User: Which surface of the FeS assembly protein IscX does this 79-residue minibinder cover?

Target sequence: MRWNNIQEIAEALEEGHCDQELENIRLKKIHSWVIQLLDFEDDPGKFNERILEAIQDEWKKIRGIDE

Starting binder: HRQIRLLKRMERALERRKRRVFRVAFRLAARLLREAGAGSSEARRYARQIMQIAMRTYLIIRAMIARIRRLLRELKRQQ

The two are predicted to dock like this:
């Protein structure tokens, strides 16, 4: 799984952190959790703020669908 | 209310994990074989163990989902 797999990453984050409040989560925390995913195989430094924001937005979308 | 909402969220998260467990295991095993070389008998043993652990993990997740569903039914009856 690589940085451009936005939907898959967001699904994995909801899988592991379904109790996390998404309104105030820091992008640094999202980065930390993404690089710790067991099947993440991209460069931990090969990201930008827009990618992290896209992951956050997709995660919020998934959380809304599940509720 | 909040308790039921959290349990439903947990159930859905476990369903996601159940659907992903073999994909994750396959990716881990494939990475191990790439890094160690396809001819490594030790890497092949570990890859097999990863897939065996995935099967056991899948069964555990399935049991956890069943327990959460029972809890949800009990809580809904109390409403």
């Amino acid at each position: 799984m690589r940085w451009n797999n936005i939907q898959e990453i967001a699904e994995a984050l909801e899988e592991g952190h379904c109790d996390q409040e998404l309104e105030n989560i820091r992008l640094k925390k999202i980065h930390s959790w993404v690089i710790q995913l067991l099947d993440f195989e991209d460069d931990p430094g090969k990201f930008n703020e827009r990618i992290l924001e896209a992951i956050q937005d997709e995660w919020k979308k998934i959380r809304g669908i599940d509720e | 209310h909040r308790q039921i909402r959290l349990l439903k969220r947990m159930e859905r998260a476990l369903e996601r994990r159940k659907r992903r467990v073999f994909r994750v295991a396959f990716r881990l095993a494939a990475r191990l074989l790439r890094e160690a070389g396809a001819g490594s008998s030790e890497a092949r043993r570990y890859a097999r163990q990863i897939m065996q652990i995935a099967m056991r993990t899948y069964l555990i997740i399935r049991a956890m989902i069943a327990r959460i569903r029972r809890l949800l039914r009990e809580l809904k009856r109390q409403q």

Expert: It covers an acidic face, including target Glu8, Glu15, Asp39, Glu41, Asp66 and Glu67, using its arginine-rich first helix. Every structure and binding effect here comes from prediction, not laboratory measurement. Each variant is compared with the parent, the best design so far.

User: What does p.Arg5Lys/p.Arg12Tyr/p.Arg16Ser/p.Arg27Leu do? Arg5 grazes target Glu67, Arg12 and Arg16 hold target Asp66, and Arg27 forms salt bridges with target Glu8 and Asp39.

Expert: It is strongly disfavored by the calculation, with no reliable placement on the target. Removing three positive charges that face carboxylates is the likely cause, though no single edit can be blamed.

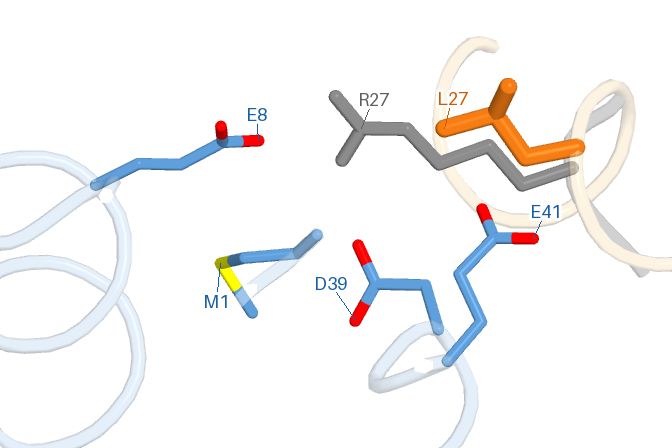
Edit p.Arg27Leu, overlaid on the parent's pose near target Glu8 and Asp39, with the old side chain gray, the new one orange and target residues blue. Only one of the repeated predictions is pictured each time, with dashes for its possible hydrogen bonds; the text goes by what most predictions agree on, which may be fewer bonds.

User: And p.Ala13Thr/p.Arg16Lys? Ala13 rests against target Glu15 and Cys18, while Arg16 pairs with target Asp66.

Expert: This is predicted to be very damaging, and the binder's position becomes uncertain. Charge is preserved, so shape may matter: branched threonine could crowd alanine's spot, or lysine could fit poorly.

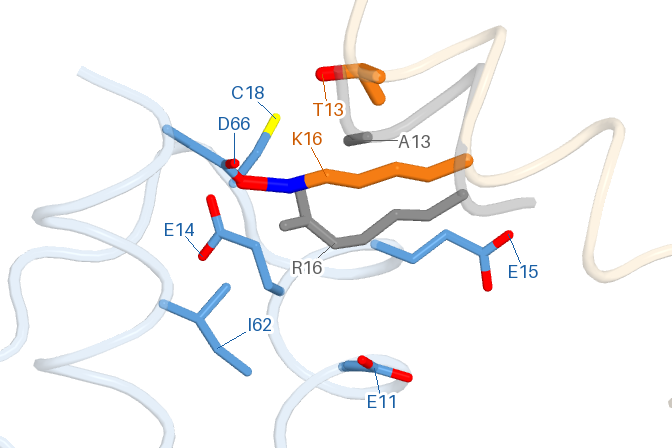
Edits p.Ala13Thr/p.Arg16Lys with target Glu15, Cys18 and Asp66.

User: Arg17 pairs with target Glu15, and Arg27 with target Glu8 and Asp39. How does p.Arg17Phe/p.Arg27Phe fare?

Expert: It is predicted to destabilize the complex severely, leaving no dependable pose. Phenylalanine offers bulk but no charge, probably a poor trade beside acidic side chains.

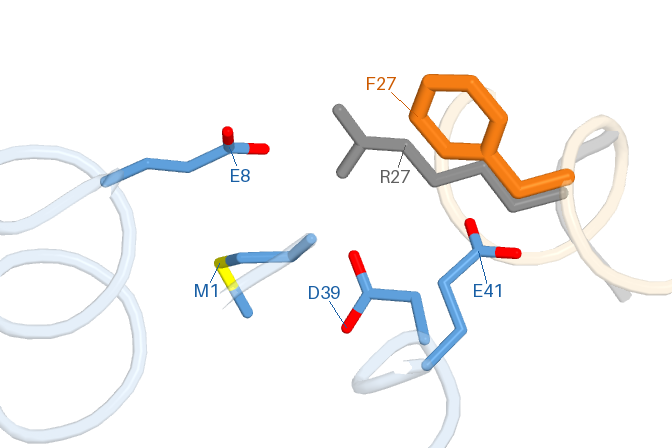
Edit p.Arg27Phe, overlaid on the parent's pose near target Glu8 and Asp39.

User: What about p.Arg9Tyr/p.Arg20Tyr/p.Arg23Glu/p.Arg31Val? Arg9 touches target Cys18, Arg63 and Glu67; Arg20 bridges target Glu8, Glu15 and Asp39; Arg23 pairs with that same Glu8; Arg31 skims the target loop around Phe40.

Expert: The calculation heavily disfavors it and settles on no clear arrangement. Four positive charges disappear, and the binder's new Glu23 would probably repel target Glu8.

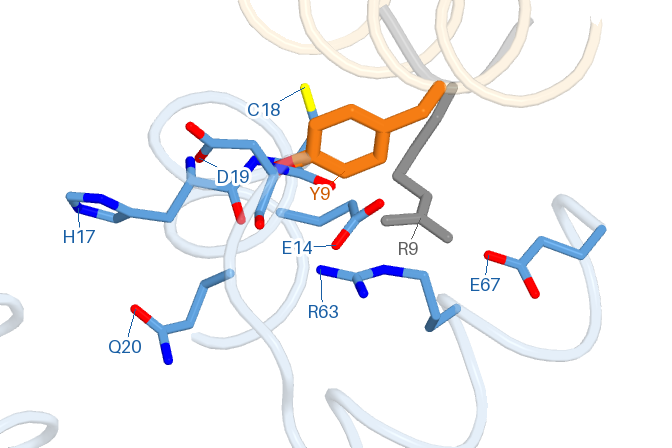
Edit p.Arg9Tyr, overlaid on the parent's pose near target Cys18, Arg63 and Glu67.

User: Take p.Leu6Ile/p.Arg20Leu/p.Arg23Met. Leu6 lies against target Asp19, and both arginines reach target Glu8, with Arg20 also holding Glu15 and Asp39.

Expert: Severe destabilization is predicted, without a trustworthy pose. Leucine and methionine suit a helix but cannot form salt bridges, which plausibly matters more than the modest change at position 6.

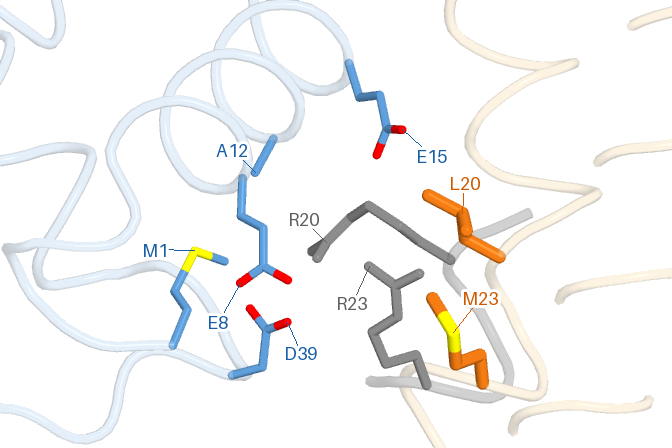
Edits p.Arg20Leu/p.Arg23Met with target Glu8, Glu15 and Asp39.

User: How about polar replacements, in p.Arg5Lys/p.Arg20Glu/p.Arg23Asn/p.Arg31Asp? Arg20 and Arg23 pair with the acids around target Glu8, while Arg5 and Arg31 only brush the target.

Expert: These are predicted to be highly damaging too, and no convincing complex emerges. Polarity alone seems insufficient, and the new carboxylates at 20 and 31 would face a surface that is already negative.

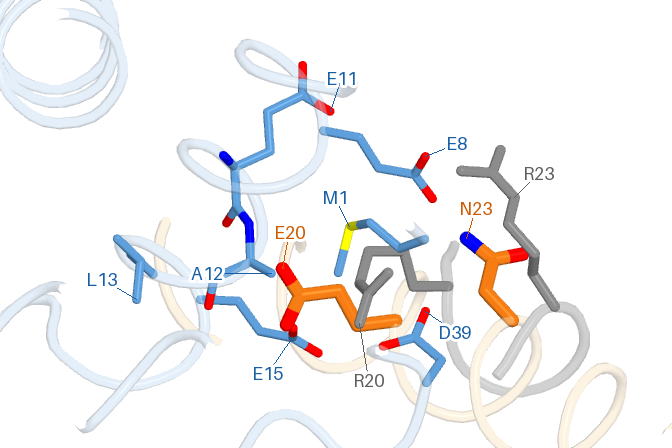
Edits p.Arg20Glu/p.Arg23Asn, overlaid on the parent's pose near target Glu8, Glu15 and Asp39.

User: What happens with p.Arg5Lys/p.Arg56Ile? Arg5 hardly reaches target Glu67, and Arg56, on the second helix, has no lasting target contact.

Expert: This variant is favored by the calculation and becomes the parent. Lys5 packs against target Glu67 and forms a salt bridge with it, while Ile56 stays out of the interface. The new pairing may explain the gain, but the two edits are not separated.

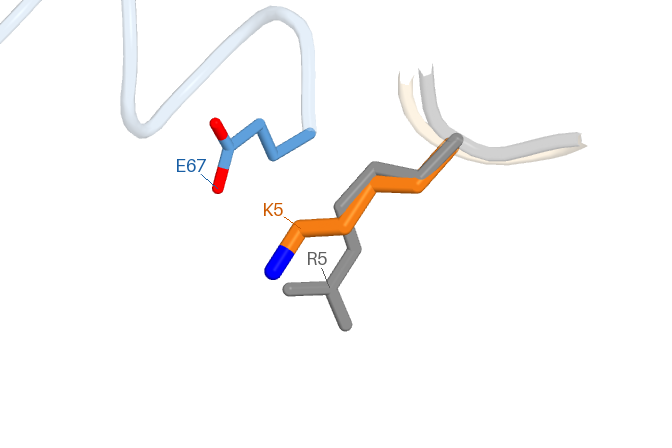
Edit p.Arg5Lys with target Glu67.

User: In this parent, Leu6 has no stable target contact, Leu28 leans on target Leu38, and Arg31 hydrogen-bonds to the backbone of target Leu38 and Phe40. What of p.Leu6Arg/p.Leu28Ile/p.Arg31Leu?

Expert: It is predicted to destabilize the complex greatly, and the pose is unresolved. Net charge is unchanged, so its location may count. Leucine at 31 cannot donate those hydrogen bonds, and isoleucine at 28 may pack differently.

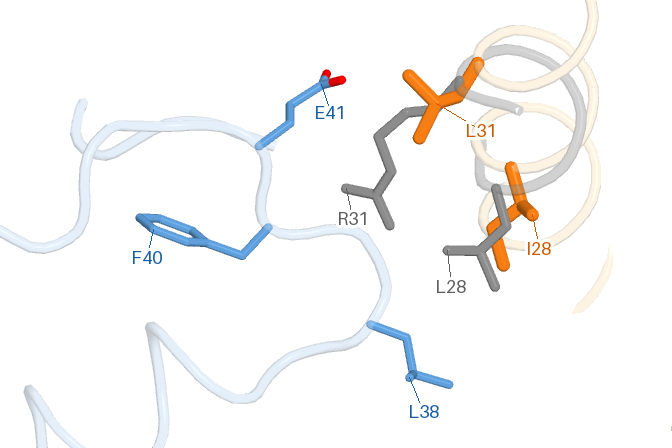
Edits p.Leu28Ile/p.Arg31Leu with target Leu38, Phe40 and Glu41.

User: And p.Leu6Asn/p.Arg12Tyr/p.Arg27Tyr/p.Arg31Gln? Leu6 is free of the target, Arg12 and Arg31 bond to its backbone, and Arg27 bridges its Glu8 and Asp39.

Expert: The calculation strongly disfavors this set, finding no credible binding position. Tyrosine and glutamine can donate hydrogen bonds, but presumably cannot replace arginine's charge and reach.

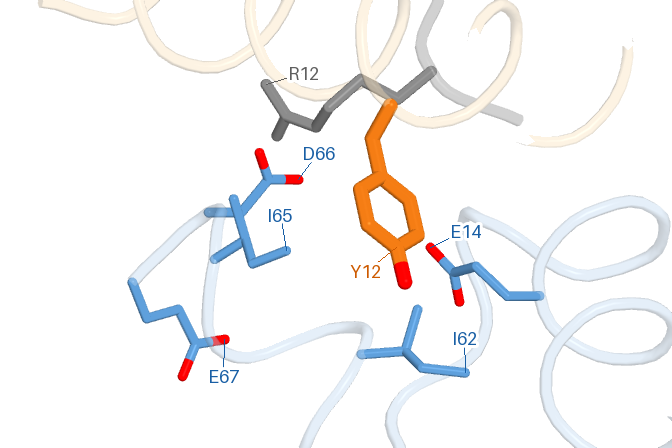
Edit p.Arg12Tyr with target Glu14, Ile62 and Asp66.

User: What does p.Arg16Ile/p.Arg19Met/p.Ser41Gly/p.Ala66Pro do? Arg16 has its salt bridge to target Asp66, and the other three make no consistent target contact.

Expert: It is predicted to stabilize the complex substantially, and all four edits enter the parent. Ile16 packs against target Glu11, Glu14 and Glu15, probably along the nonpolar stems of their side chains. Binder Arg9 gains a salt bridge to target Glu21 and Arg20 contacts target Ala12, while Arg12 loses its hydrogen bond to the target Asp66 backbone.

Ile16 is the only new residue touching the target, making it the likeliest contributor. Still, the others could reshape the binder, especially the second helix's glycine and proline, which tend to disrupt helices.

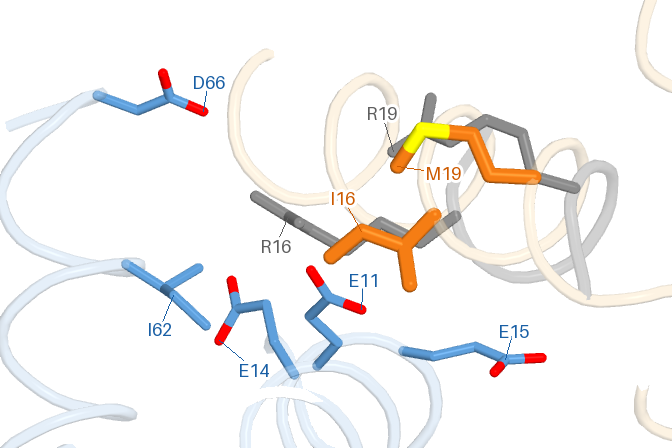
Edits p.Arg16Ile/p.Arg19Met with target Glu11, Glu14, Glu15 and Asp66.

User: None of the residues changed in p.Gln3Arg/p.Gln49Met/p.Ile61Thr stays in touch with the target. How does it compare?

Expert: It is predicted to be advantageous and is carried forward as the parent. The new side chains also miss the target, although binder Lys8 now packs against target Asp66 and Arg12 against target Ile62. The effect looks indirect, and the contacts do not reveal which edit causes it.

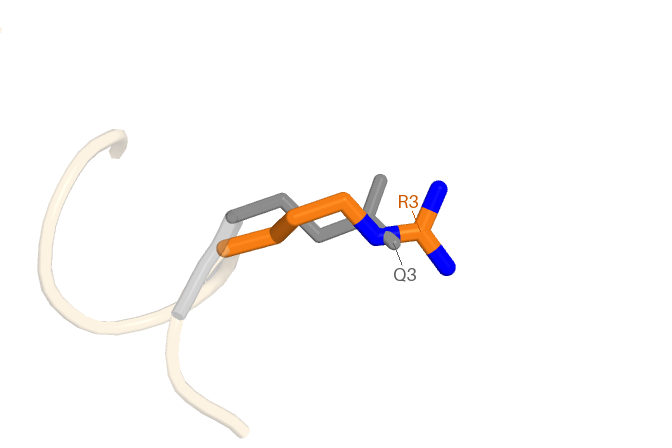
Edit p.Gln3Arg, with no target residue near enough to draw.

User: Ile16 lies on target Glu11, Glu14 and Glu15, and Val24 on target Asp39. What about p.Ile16Leu/p.Val24Thr?

Expert: The pair is predicted to be tolerated, with essentially no change, so the parent stays. Leu16 covers the same three glutamates. Thr24 keeps the packing and adds a hydrogen bond to target Asp39, but binder Arg20 loses its salt bridge there, so gain and loss may cancel.

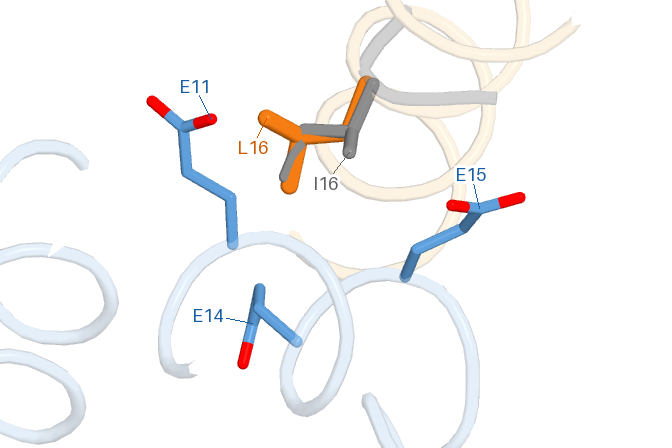
Edit p.Ile16Leu with target Glu11, Glu14 and Glu15.

User: Consider p.Ile16Arg/p.Arg20Ile/p.Arg27Phe/p.Arg31His. Ile16 covers those glutamates, Arg20 and Arg27 share target Glu8 and Asp39, and Arg31 now binds target Glu41 and the Leu38 backbone.

Expert: The prediction is a large destabilization, with no well-defined pose. Restoring Arg16 probably sacrifices useful packing, while the other edits remove salt-bridge partners, as histidine is mostly uncharged at neutral pH.

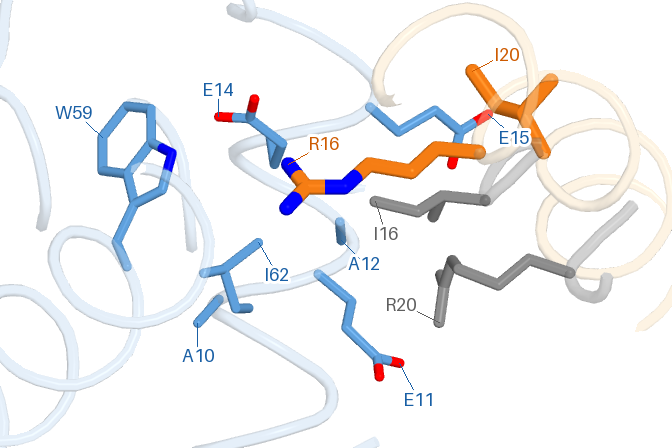
Edits p.Ile16Arg/p.Arg20Ile, overlaid on the parent's pose near target Glu11, Ala12, Glu14 and Glu15.

User: And p.Ala13Ile/p.Arg31Lys? Ala13 sits against target Glu15 and Cys18, and Arg31 holds target Leu38 and Glu41.

Expert: It is markedly disfavored by the calculation. Ile13 keeps alanine's partners, but Lys31 only grazes target Glu41, losing both the salt bridge and the backbone bond. Binder Arg9 parts from target Glu21 and Arg63, while Arg27 picks up target Met1. Lysine may lack the reach of arginine's branched tip, or the bulk at 13 may shift the helix.

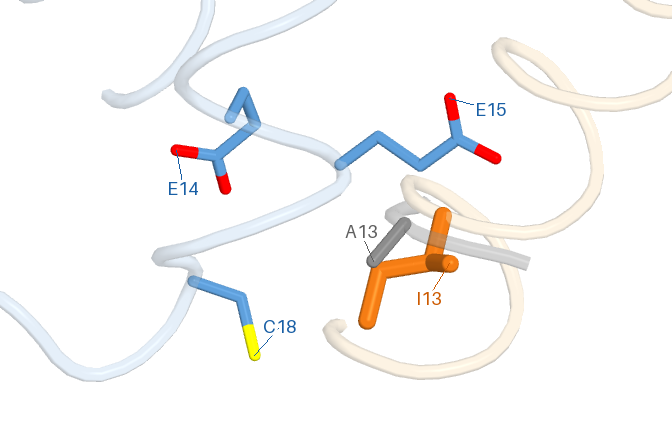
Edit p.Ala13Ile with target Glu14, Glu15 and Cys18.

User: What follows from p.Arg17Asp/p.Arg34Lys, where Arg17 pairs with target Glu15 and Arg34 with target Glu41?

Expert: Heavy damage is predicted, and the binder cannot be placed reliably. Aspartate at 17 would turn attraction into repulsion, which is the likelier cause, though lysine at 34 is never examined alone.

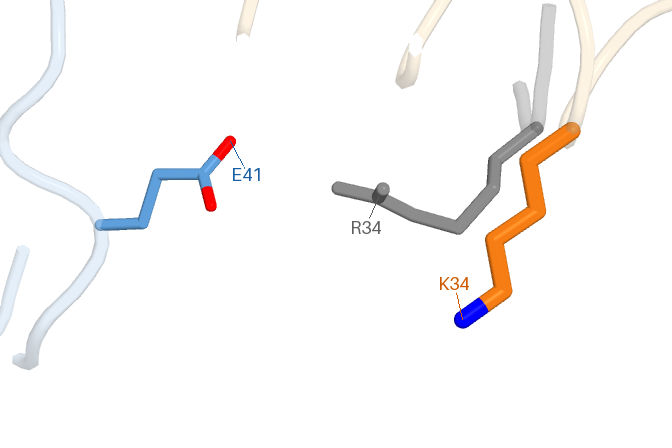
Edit p.Arg34Lys, overlaid on the parent's pose near target Glu41.

User: How does p.Leu33Arg/p.Ala63Ile/p.Leu72Ile fare? None of these residues has a persistent target contact.

Expert: It is predicted to destabilize the complex sharply, and the pose becomes doubtful. Target contacts do not explain this. The edits might disturb how the binder's two helices pack together.

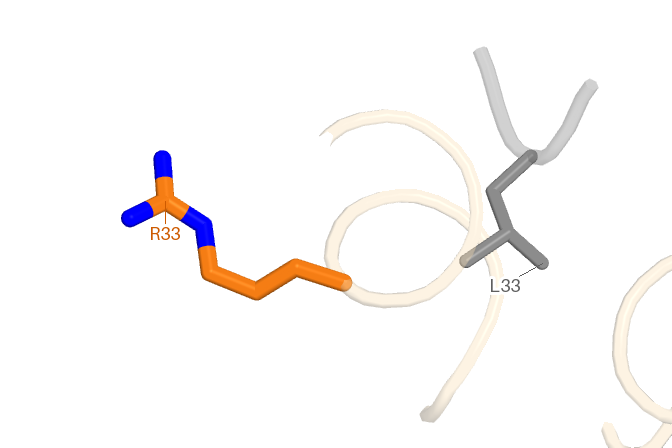
Edit p.Leu33Arg, overlaid on the parent's pose, with no target residue in range.

User: What about p.Lys8Asn/p.Arg9Tyr/p.Arg12Trp? Lys8 touches target Asp66, Arg9 pairs with target Glu21 and Glu67, and Arg12 bridges target Glu14 and Asp66 while bonding to the Ile62 backbone.

Expert: The calculation disfavors it by a wide margin and gives no firm pose. Aromatic rings could offer packing, but apparently not enough to replace the salt bridges.

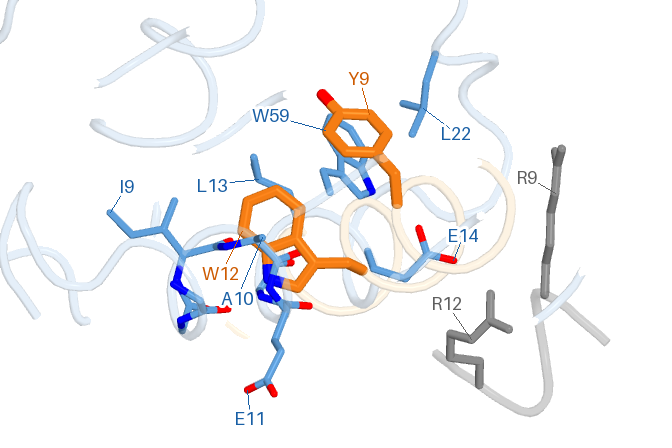
Edits p.Arg9Tyr/p.Arg12Trp, overlaid on the parent's pose near target Glu11, Glu14 and Trp59.

User: Which design comes out best overall?

Expert: The one carrying p.Gln3Arg/p.Arg5Lys/p.Arg16Ile/p.Arg19Met/p.Ser41Gly/p.Gln49Met/p.Arg56Ile/p.Ile61Thr/p.Ala66Pro. The calculation favors it strongly over the start and models its interface with confidence.

Final binder: HRRIKLLKRMERALEIRKMRVFRVAFRLAARLLREAGAGSGEARRYARMIMQIAMITYLITRAMIPRIRRLLRELKRQQ

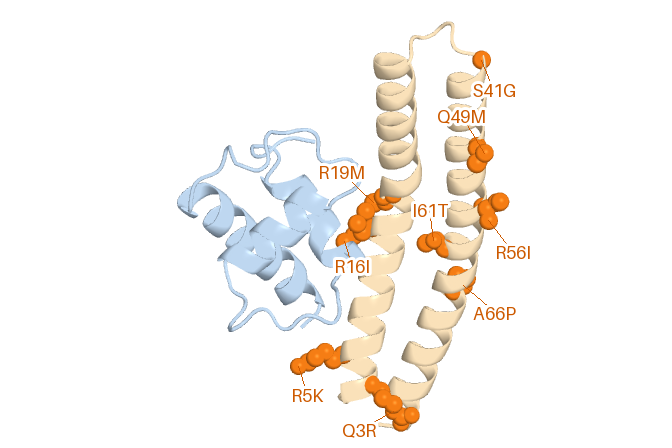
The whole final complex, with the target pale blue, the binder pale orange and side chains that differ from the start as orange spheres.

User: What does this target want from a binder?

Expert: The predictions favor a helix lined with arginines that meet its acids. Binder Arg9 pairs with target Glu21 and Glu67, Arg12 with Glu14 and Asp66, and Arg17 with Glu15. Binder Arg20, Arg23 and Arg27 converge on target Glu8, with Arg20 and Arg27 also holding Asp39, while Arg31 and Arg34 share target Glu41. Binder Lys5 and Lys8 add packing at the edge.

Between these charges, the predictions favor isoleucine or leucine at binder position 16, small alanine at 13, valine or threonine at 24, and leucine at 28 against target Leu38.

They disfavor acidic residues on this face, neutral or aromatic replacements for the bridging arginines listed here, and branched side chains at 13. Lysine is not a dependable substitute for arginine, nor are edits away from the interface necessarily harmless. Since every variant combines edits, these preferences for individual positions remain inferences.